The nanobody covered a patch of strands and loops on its target, a DUF1566 domain-containing protein from Herbaspirillum. Tryptophans and tyrosines lay along the strands, among arginines, histidines and acidic residues.

Target sequence: MQTETTIEACGAKLTVSTEALFKAWLQQQFAPAVPVTHFGLPALAEGEVYAGVILTEDGRPSHHLVLLPGESEDINHADAIEWAKSISGELPTRNEQSLLFANAKKHFEQRAYWSQELHSEDGWAWCQYFSDGYQGYDRTSHALRARAVRRLPI

Starting nanobody: QVQLQESGGGLVQAGGSLRLSCAASGSILSIPNVDWDRQAPGKQRELVATISLKEPTKYADSVKGRFTISRDNAKNTVYLQMNSLKPEDTAVYYCNAYVPFESVGFADYWGQGTQVTVSS

A model of the two together, with the target as the first chain:
């Protein structure tokens, strides 16, 4: 094994210990990632997934949608709302669930997940089946899965 | 129009079994979702079991392993097999059929109920 390595960069040559270069490389691999915005996005926290932009009815950007880590597996609708708040999020709207299906469905089980939206009939709320993206409804007393989102206004 | 009729209730000793039936008549369309609920005197109605087109069958914790929900589409009937019955299972049992798809409109049908009484 060579004890030194020569690197060329920006028209300069640098000769360093192979051990030192490897140690520096290792430190970079295990250093905390510097937050990087892509497409003008703010940095995401650990475990968050960017899901895209929600538009207003007139086609202007409303907010960035971010999927929070964590899930509830068996929860009625009212408790799901409170659970989402407990992790500093909210249940998604139906429109947001469509975007989650398009851009983040690998992060969901192929099961029904609560939307925040109530149906016009008392005692019923909307949900989305992440197996195929279909949006239906169920009794608010039933237990479905839940995941939470946060929103970044644009 | 759909009509639901529950049957199969009655008096049974603790540890015994009953099979409830929920037969649908009128429109013979496959009813995608059926719940069994129960209501004991002075208590709120509670979900017992659900059979669904798009979700796995589900059971209340108090009945898991003892009750089984099933469907016979040829007879347009849903069953609740209740084994190892306990006095706390005493209630009126209702079937509820509903269509959870907006494309066909909202539909929510209930039967009249069947009494189950479990003696100790």
């Amino acid at each position: 094994m060579q004890t030194e390595t020569t690197i060329e960069a920006c028209g300069a040559k640098l000769t360093v210990s192979t051990e030192a270069l490897f140690k520096a490389w290792l430190q970079q691999q295990f250093a905390p990632a510097v937050p990087v915005t892509h497409f003008g996005l703010p940095a995401l926290a650990e475990g968050e997934v960017y899901a895209g932009v929600i538009l207003t009815e007139d086609g202007r950007p409303s907010h960035h949608l971010v999927l929070l880590p964590g899930e509830s597996e068996d929860i009625n609708h009212a408790d799901a709302i409170e659970w989402a708040k407990s992790i500093s999020g909210e249940l998604p709207t139906r429109n947001e669930q469509s975007l989650l299906f398009a851009n983040a469905k690998k992060h969901f089980e192929q099961r029904a997940y609560w939307s925040q939206e109530l149906h016009s009939e008392d005692g019923w709320a909307w949900c989305q089946y992440f197996s195929d993206g279909y949006q239906g409804y169920d009794r608010t007393s039933h237990a479905l899965r839940a995941r939470a989102v946060r929103r970044l206004p644009i | 129009q759909v009509q639901l009729q529950e049957s199969g209730g009655g008096l049974v000793q603790a540890g015994g079994s009953l099979r409830l039936s929920c037969a649908a008549s009128g429109s013979i369309l496959s009813i995608p979702n059926v719940d069994w609920d129960r209501q004991a005197p002075g208590k709120q109605r509670e979900l017992v079991a659900t059979i669904s087109l798009k979700e796995p069958t589900k059971y209340a914790d108090s009945v898991k392993g003892r009750f089984t929900i099933s469907r016979d589409n040829a007879k347009n009937t849903v069953y609740l097999q209740m084994n190892s019955l306990k006095p706390e299972d005493t209630a009126v049992y209702y079937c509820n059929a509903y269509v959870p798809f907006e494309s066909v409109g909202f539909a929510d049908y209930w039967g009249q109920g069947t009494q189950v009484t479990v003696s100790s």

Both chains are numbered sequentially, without an antibody numbering scheme. All structures were computed, and every effect described reflects a prediction about the interface rather than a measurement. Each variant was built on and compared with the reference, meaning the best design up to that point.

## Variant 1: D35M/P56F

Once D35M/P56F was introduced, the predicted interaction with the target weakened sharply. In the starting binder, D35 of CDR1 hydrogen-bonded to target H142, and P56 of CDR2 rested against target R111. The variant could not be placed reliably on the target, so its contacts were unknown, and the effects of the two substitutions could not be separated.

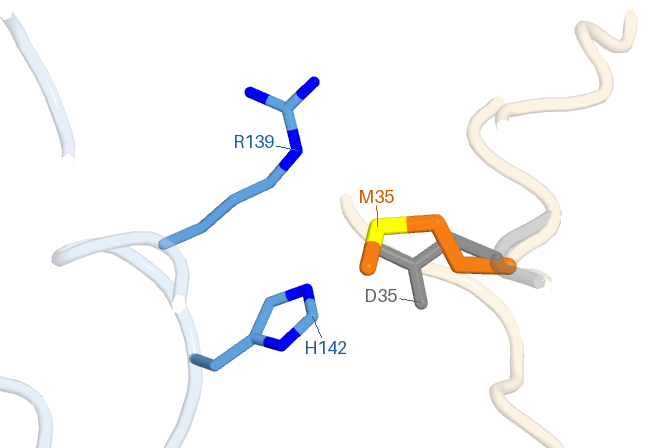
D35M near target R139 and H142, with the variant laid onto the reference pose (old side chain gray, new one orange, target residues blue). In every panel, a dashed line is a polar contact in that particular model; the text counts only contacts that most of the models share.

## Variant 2: F106G

Our model estimated that F106G greatly diminished binding. The phenyl ring of this CDR3 residue had nestled among target H119, E121, W124 and Y137, and no convincing complex emerged without it. Glycine presumably left that largely aromatic surface uncovered, and may also have loosened the loop.

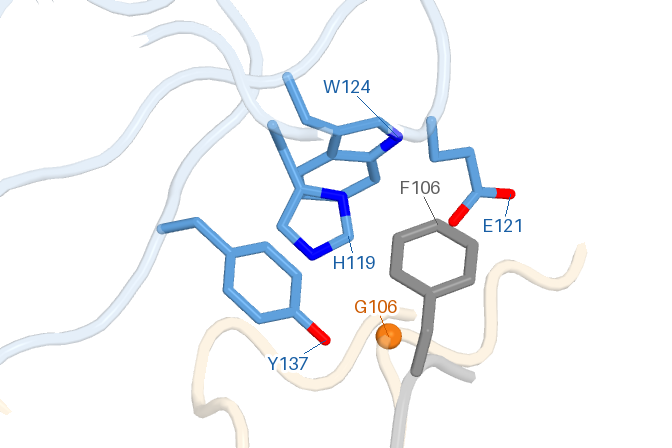
F106G with target H119, E121, W124 and Y137.

## Variant 3: E55W

For the E55W variant, binding was predicted to deteriorate severely. E55 in the binder's CDR2 had lain against target R111, A112 and Y129, forming a salt bridge with R111 and a hydrogen bond to the A112 backbone. Tryptophan packed against target C127 and Y129 but made neither polar interaction.

Elsewhere, binder P56 left target R111 and binder Y98 lost its hydrogen bond to target D138. A new bond from the binder's F101 backbone to target Y137 did not compensate. The site appeared to favor a carboxylate over added bulk.

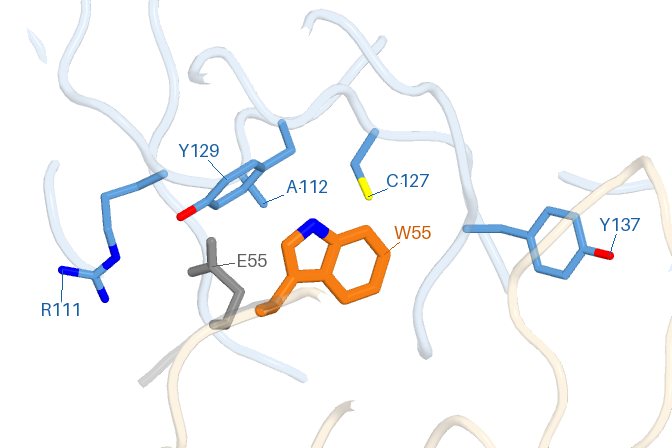
E55W with target R111, A112, C127, Y129 and Y137.

## Variant 4: K54R

With K54R in place, the modelled interaction persisted essentially unaltered. Like lysine, arginine at this CDR2 position leaned on target Y129 and formed a salt bridge with target D132. It also reached target Y134, to no evident benefit, and the starting design remained the reference.

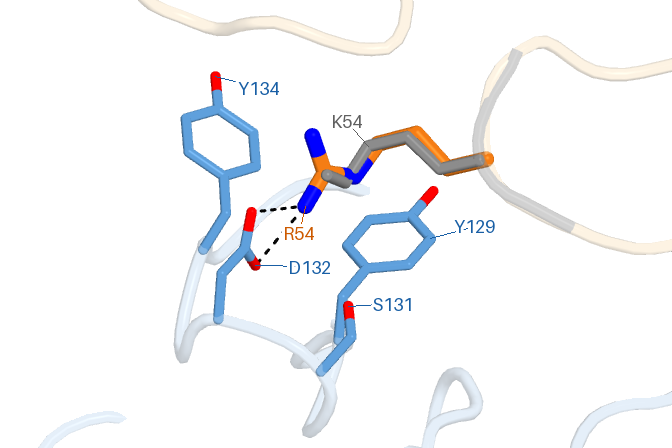
K54R beside target Y129, S131, D132 and Y134.

## Variant 5: I31S/V99Q

Our model estimated that I31S/V99Q boosted binding, and this variant became the reference. Binder position 31, in CDR1, had no persistent target contact before or after. Position 99, in CDR3, bonded to target Y137 through its backbone with either side chain. The contacts therefore did not explain the gain, and neither substitution could be credited alone.

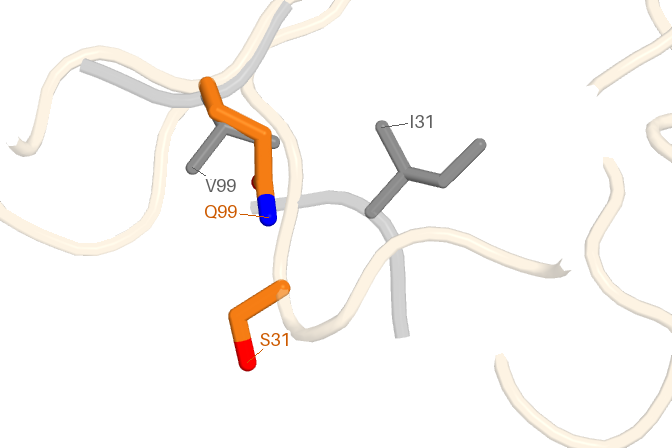
V99Q and I31S, with no target residue near enough to be drawn.

## Variant 6: Q99V/F106Y

For Q99V/F106Y, expected binding fell steeply. The variant restored valine at position 99, whose backbone had bonded to target Y137, and added a hydroxyl to the ring that had lain against target E121, W124 and Y137. No dependable binding arrangement was found. The hydroxyl may have been hard to accommodate, but F106Y was never tested alone.

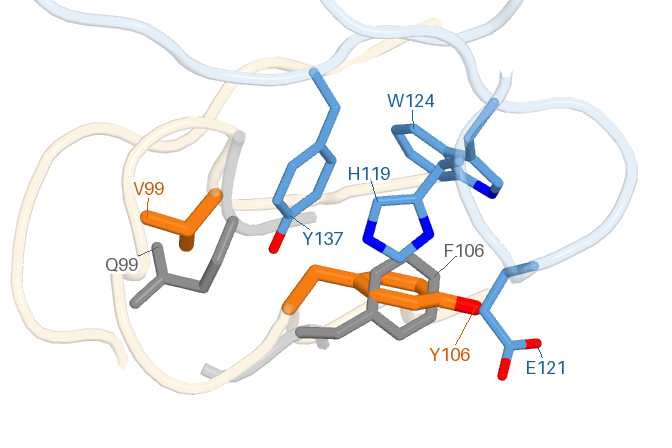
F106Y and Q99V with target H119, E121, W124 and Y137.

## Variant 7: K58T

Once K58T was introduced, the computed interaction weakened. The CDR2 lysine had hydrogen-bonded to the backbone of target A143, whereas threonine, probably too short to reach, made no lasting contact. Target R139 also changed salt-bridge partners, leaving binder D108 for binder D35 and D37. Lysine was retained.

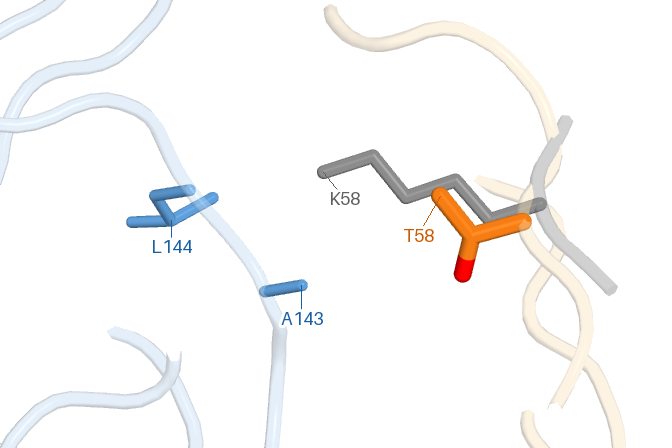
K58T near target A143 and L144.

## Variant 8: Y98I

By our model's estimate, Y98I cut binding drastically. This CDR3 tyrosine had packed against target W124 and H142 while hydrogen-bonding to target D138. Isoleucine offers neither a flat ring nor a hydroxyl, which plausibly explains why the variant had no well-defined position on the target.

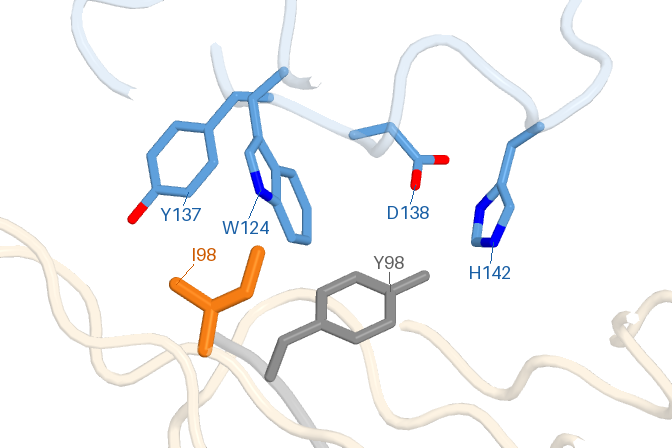
Y98I with target W124, Y137, D138 and H142.

## Variant 9: S52Y

For the S52Y variant, predicted binding improved. The small CDR2 serine had made no consistent contact, but tyrosine hydrogen-bonded to target D138 and H142, and binder Y98 now also packed against D138. The longer side chain seemed to carry a hydroxyl across a gap that serine could not span. S52Y joined I31S/V99Q in the reference.

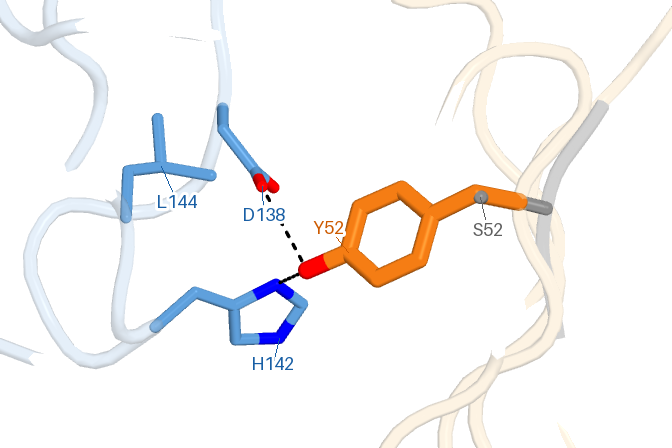
S52Y with target D138, H142 and L144.

## Variant 10: K54L

After K54L was introduced, the modelled interaction weakened. Leucine preserved the packing against target Y129 but could not form the salt bridge with target D132. Since arginine had been tolerated here, the result suggested that positive charge mattered more than the exact shape of the side chain.

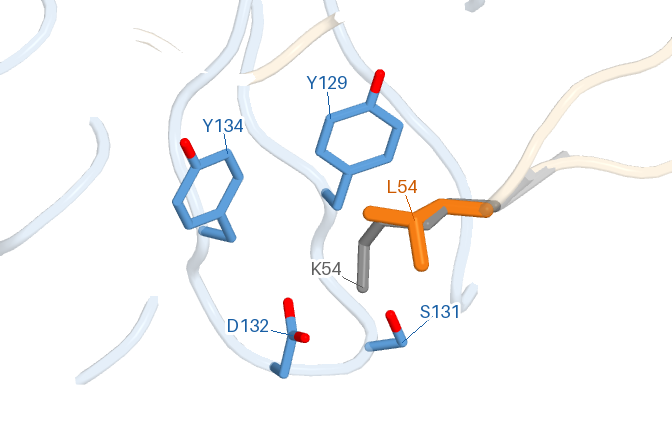
K54L beside target Y129, S131, D132 and Y134.

## Variant 11: F106N

Our model estimated that F106N diminished binding. Where phenylalanine had engaged target H119, E121, W124 and Y137, asparagine only grazed E121, and binder Y98 stopped packing against target D138. The penalty was milder than that of glycine in the earlier background, but a small polar amide still appeared to be a poor replacement for the ring.

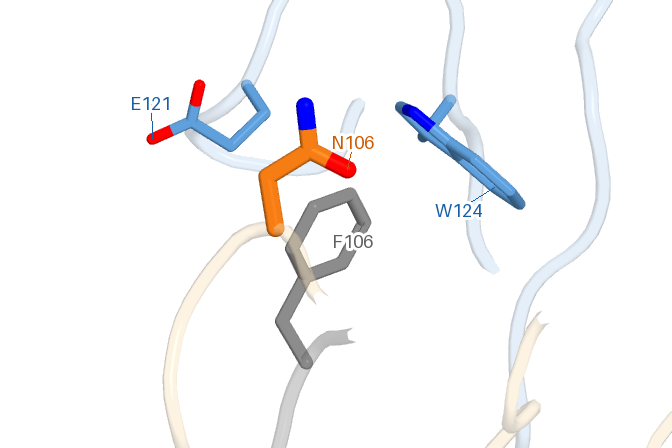
F106N near target E121 and W124, with the reference binder laid onto the variant's pose.

## Variant 12: Y98H

For Y98H, computed binding deteriorated markedly. Histidine stayed against target W124 but gave up the packing and hydrogen bonds that tyrosine made with target D138 and H142. Target R139 also switched its salt bridge from binder D108 to D37. Taken with Y98I, this implied that a ring alone was insufficient, and that tyrosine's reach and hydroxyl mattered.

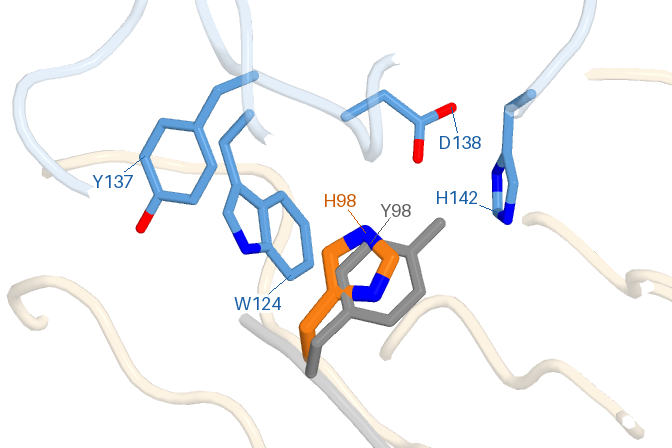
Y98H with target W124, Y137, D138 and H142.

## Variant 13: P56S/E102D

Once P56S/E102D was introduced, the predicted interaction became far weaker. Binder P56 had rested on target R111, and E102 of CDR3 on target W126. Serine is more flexible than proline and aspartate is shorter than glutamate, so either could have disturbed the fit. No trustworthy complex was obtained, and the cause stayed unresolved.

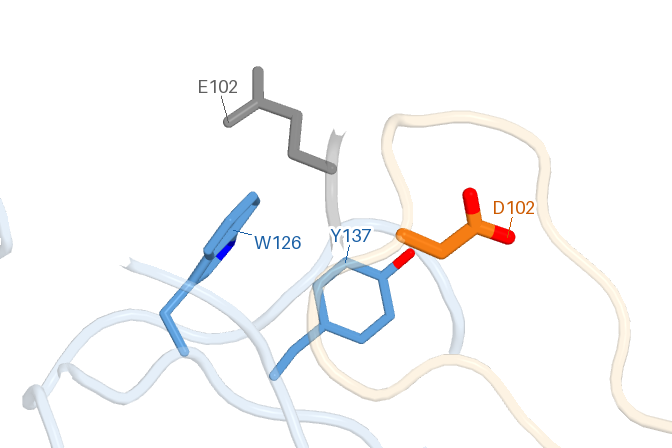
E102D near target W126 and Y137, with the variant laid onto the reference pose.

## Variant 14: P32L

Our model indicated that P32L strengthened binding, and it was carried into the reference. Neither residue at this CDR1 position held a steady contact with the target, and the changes appeared instead in CDR3. Binder Q99 and the F101 backbone gained hydrogen bonds to target Y137, and binder E102 paired backbone to backbone with target Q135, while F101 left target Y134. Leucine probably acted indirectly, by letting CDR3 settle along the target strand.

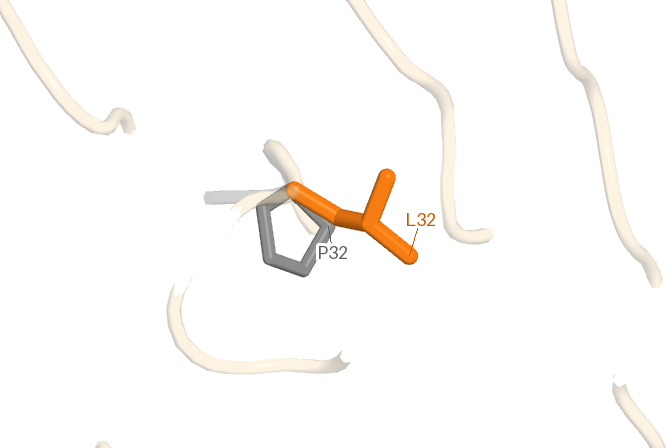
P32L, with no target residue close enough to be drawn.

## Variant 15: P56V

For the P56V variant, binding was predicted to worsen greatly. Valine only brushed target R111, against which proline had packed. Binder E55 also lost its packing on R111, and binder K54 parted from target Y129 and D132. New contacts, from binder D35 and T50 to target H142 and from binder D37 to target R139, did not make up the loss. Proline likely shaped CDR2 for its neighbors, a reading consistent with both double variants that replaced it.

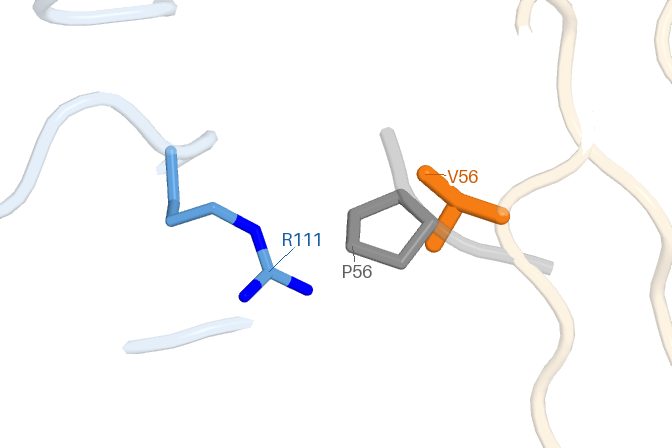
P56V beside target R111.

## What the target favored

The best design was variant 14, which carried I31S/P32L/S52Y/V99Q. It was predicted to bind far better than the starting nanobody, with a confidently modelled interface.

Final nanobody: QVQLQESGGGLVQAGGSLRLSCAASGSILSSLNVDWDRQAPGKQRELVATIYLKEPTKYADSVKGRFTISRDNAKNTVYLQMNSLKPEDTAVYYCNAYQPFESVGFADYWGQGTQVTVSS

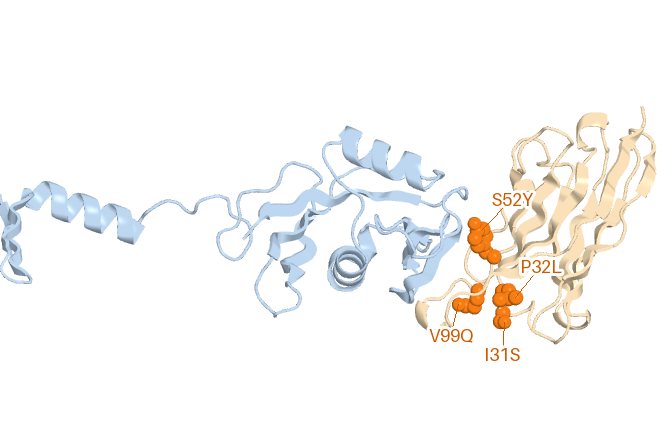
The whole final complex, with the target pale blue, the binder pale orange and the side chains that differ from the start as orange spheres.

The predictions favored a binder with two aromatic anchors in CDR3: phenylalanine at 106 against target W124 and Y137, and tyrosine at 98 spanning target W124, D138 and H142. Backbone hydrogen bonds from the same loop to target Q135 and Y137 accompanied them. In CDR2, the preference was for tyrosine at 52 to reach target D138 and H142, a positive charge at 54 for target D132, glutamate at 55 and proline at 56 against target R111, and lysine at 58 for the backbone of target A143.

The predictions disfavored shrinking the anchors, removing those CDR2 charges or replacing P56. The computed gains came from keeping these residues intact while changing side chains that had not been engaging the target.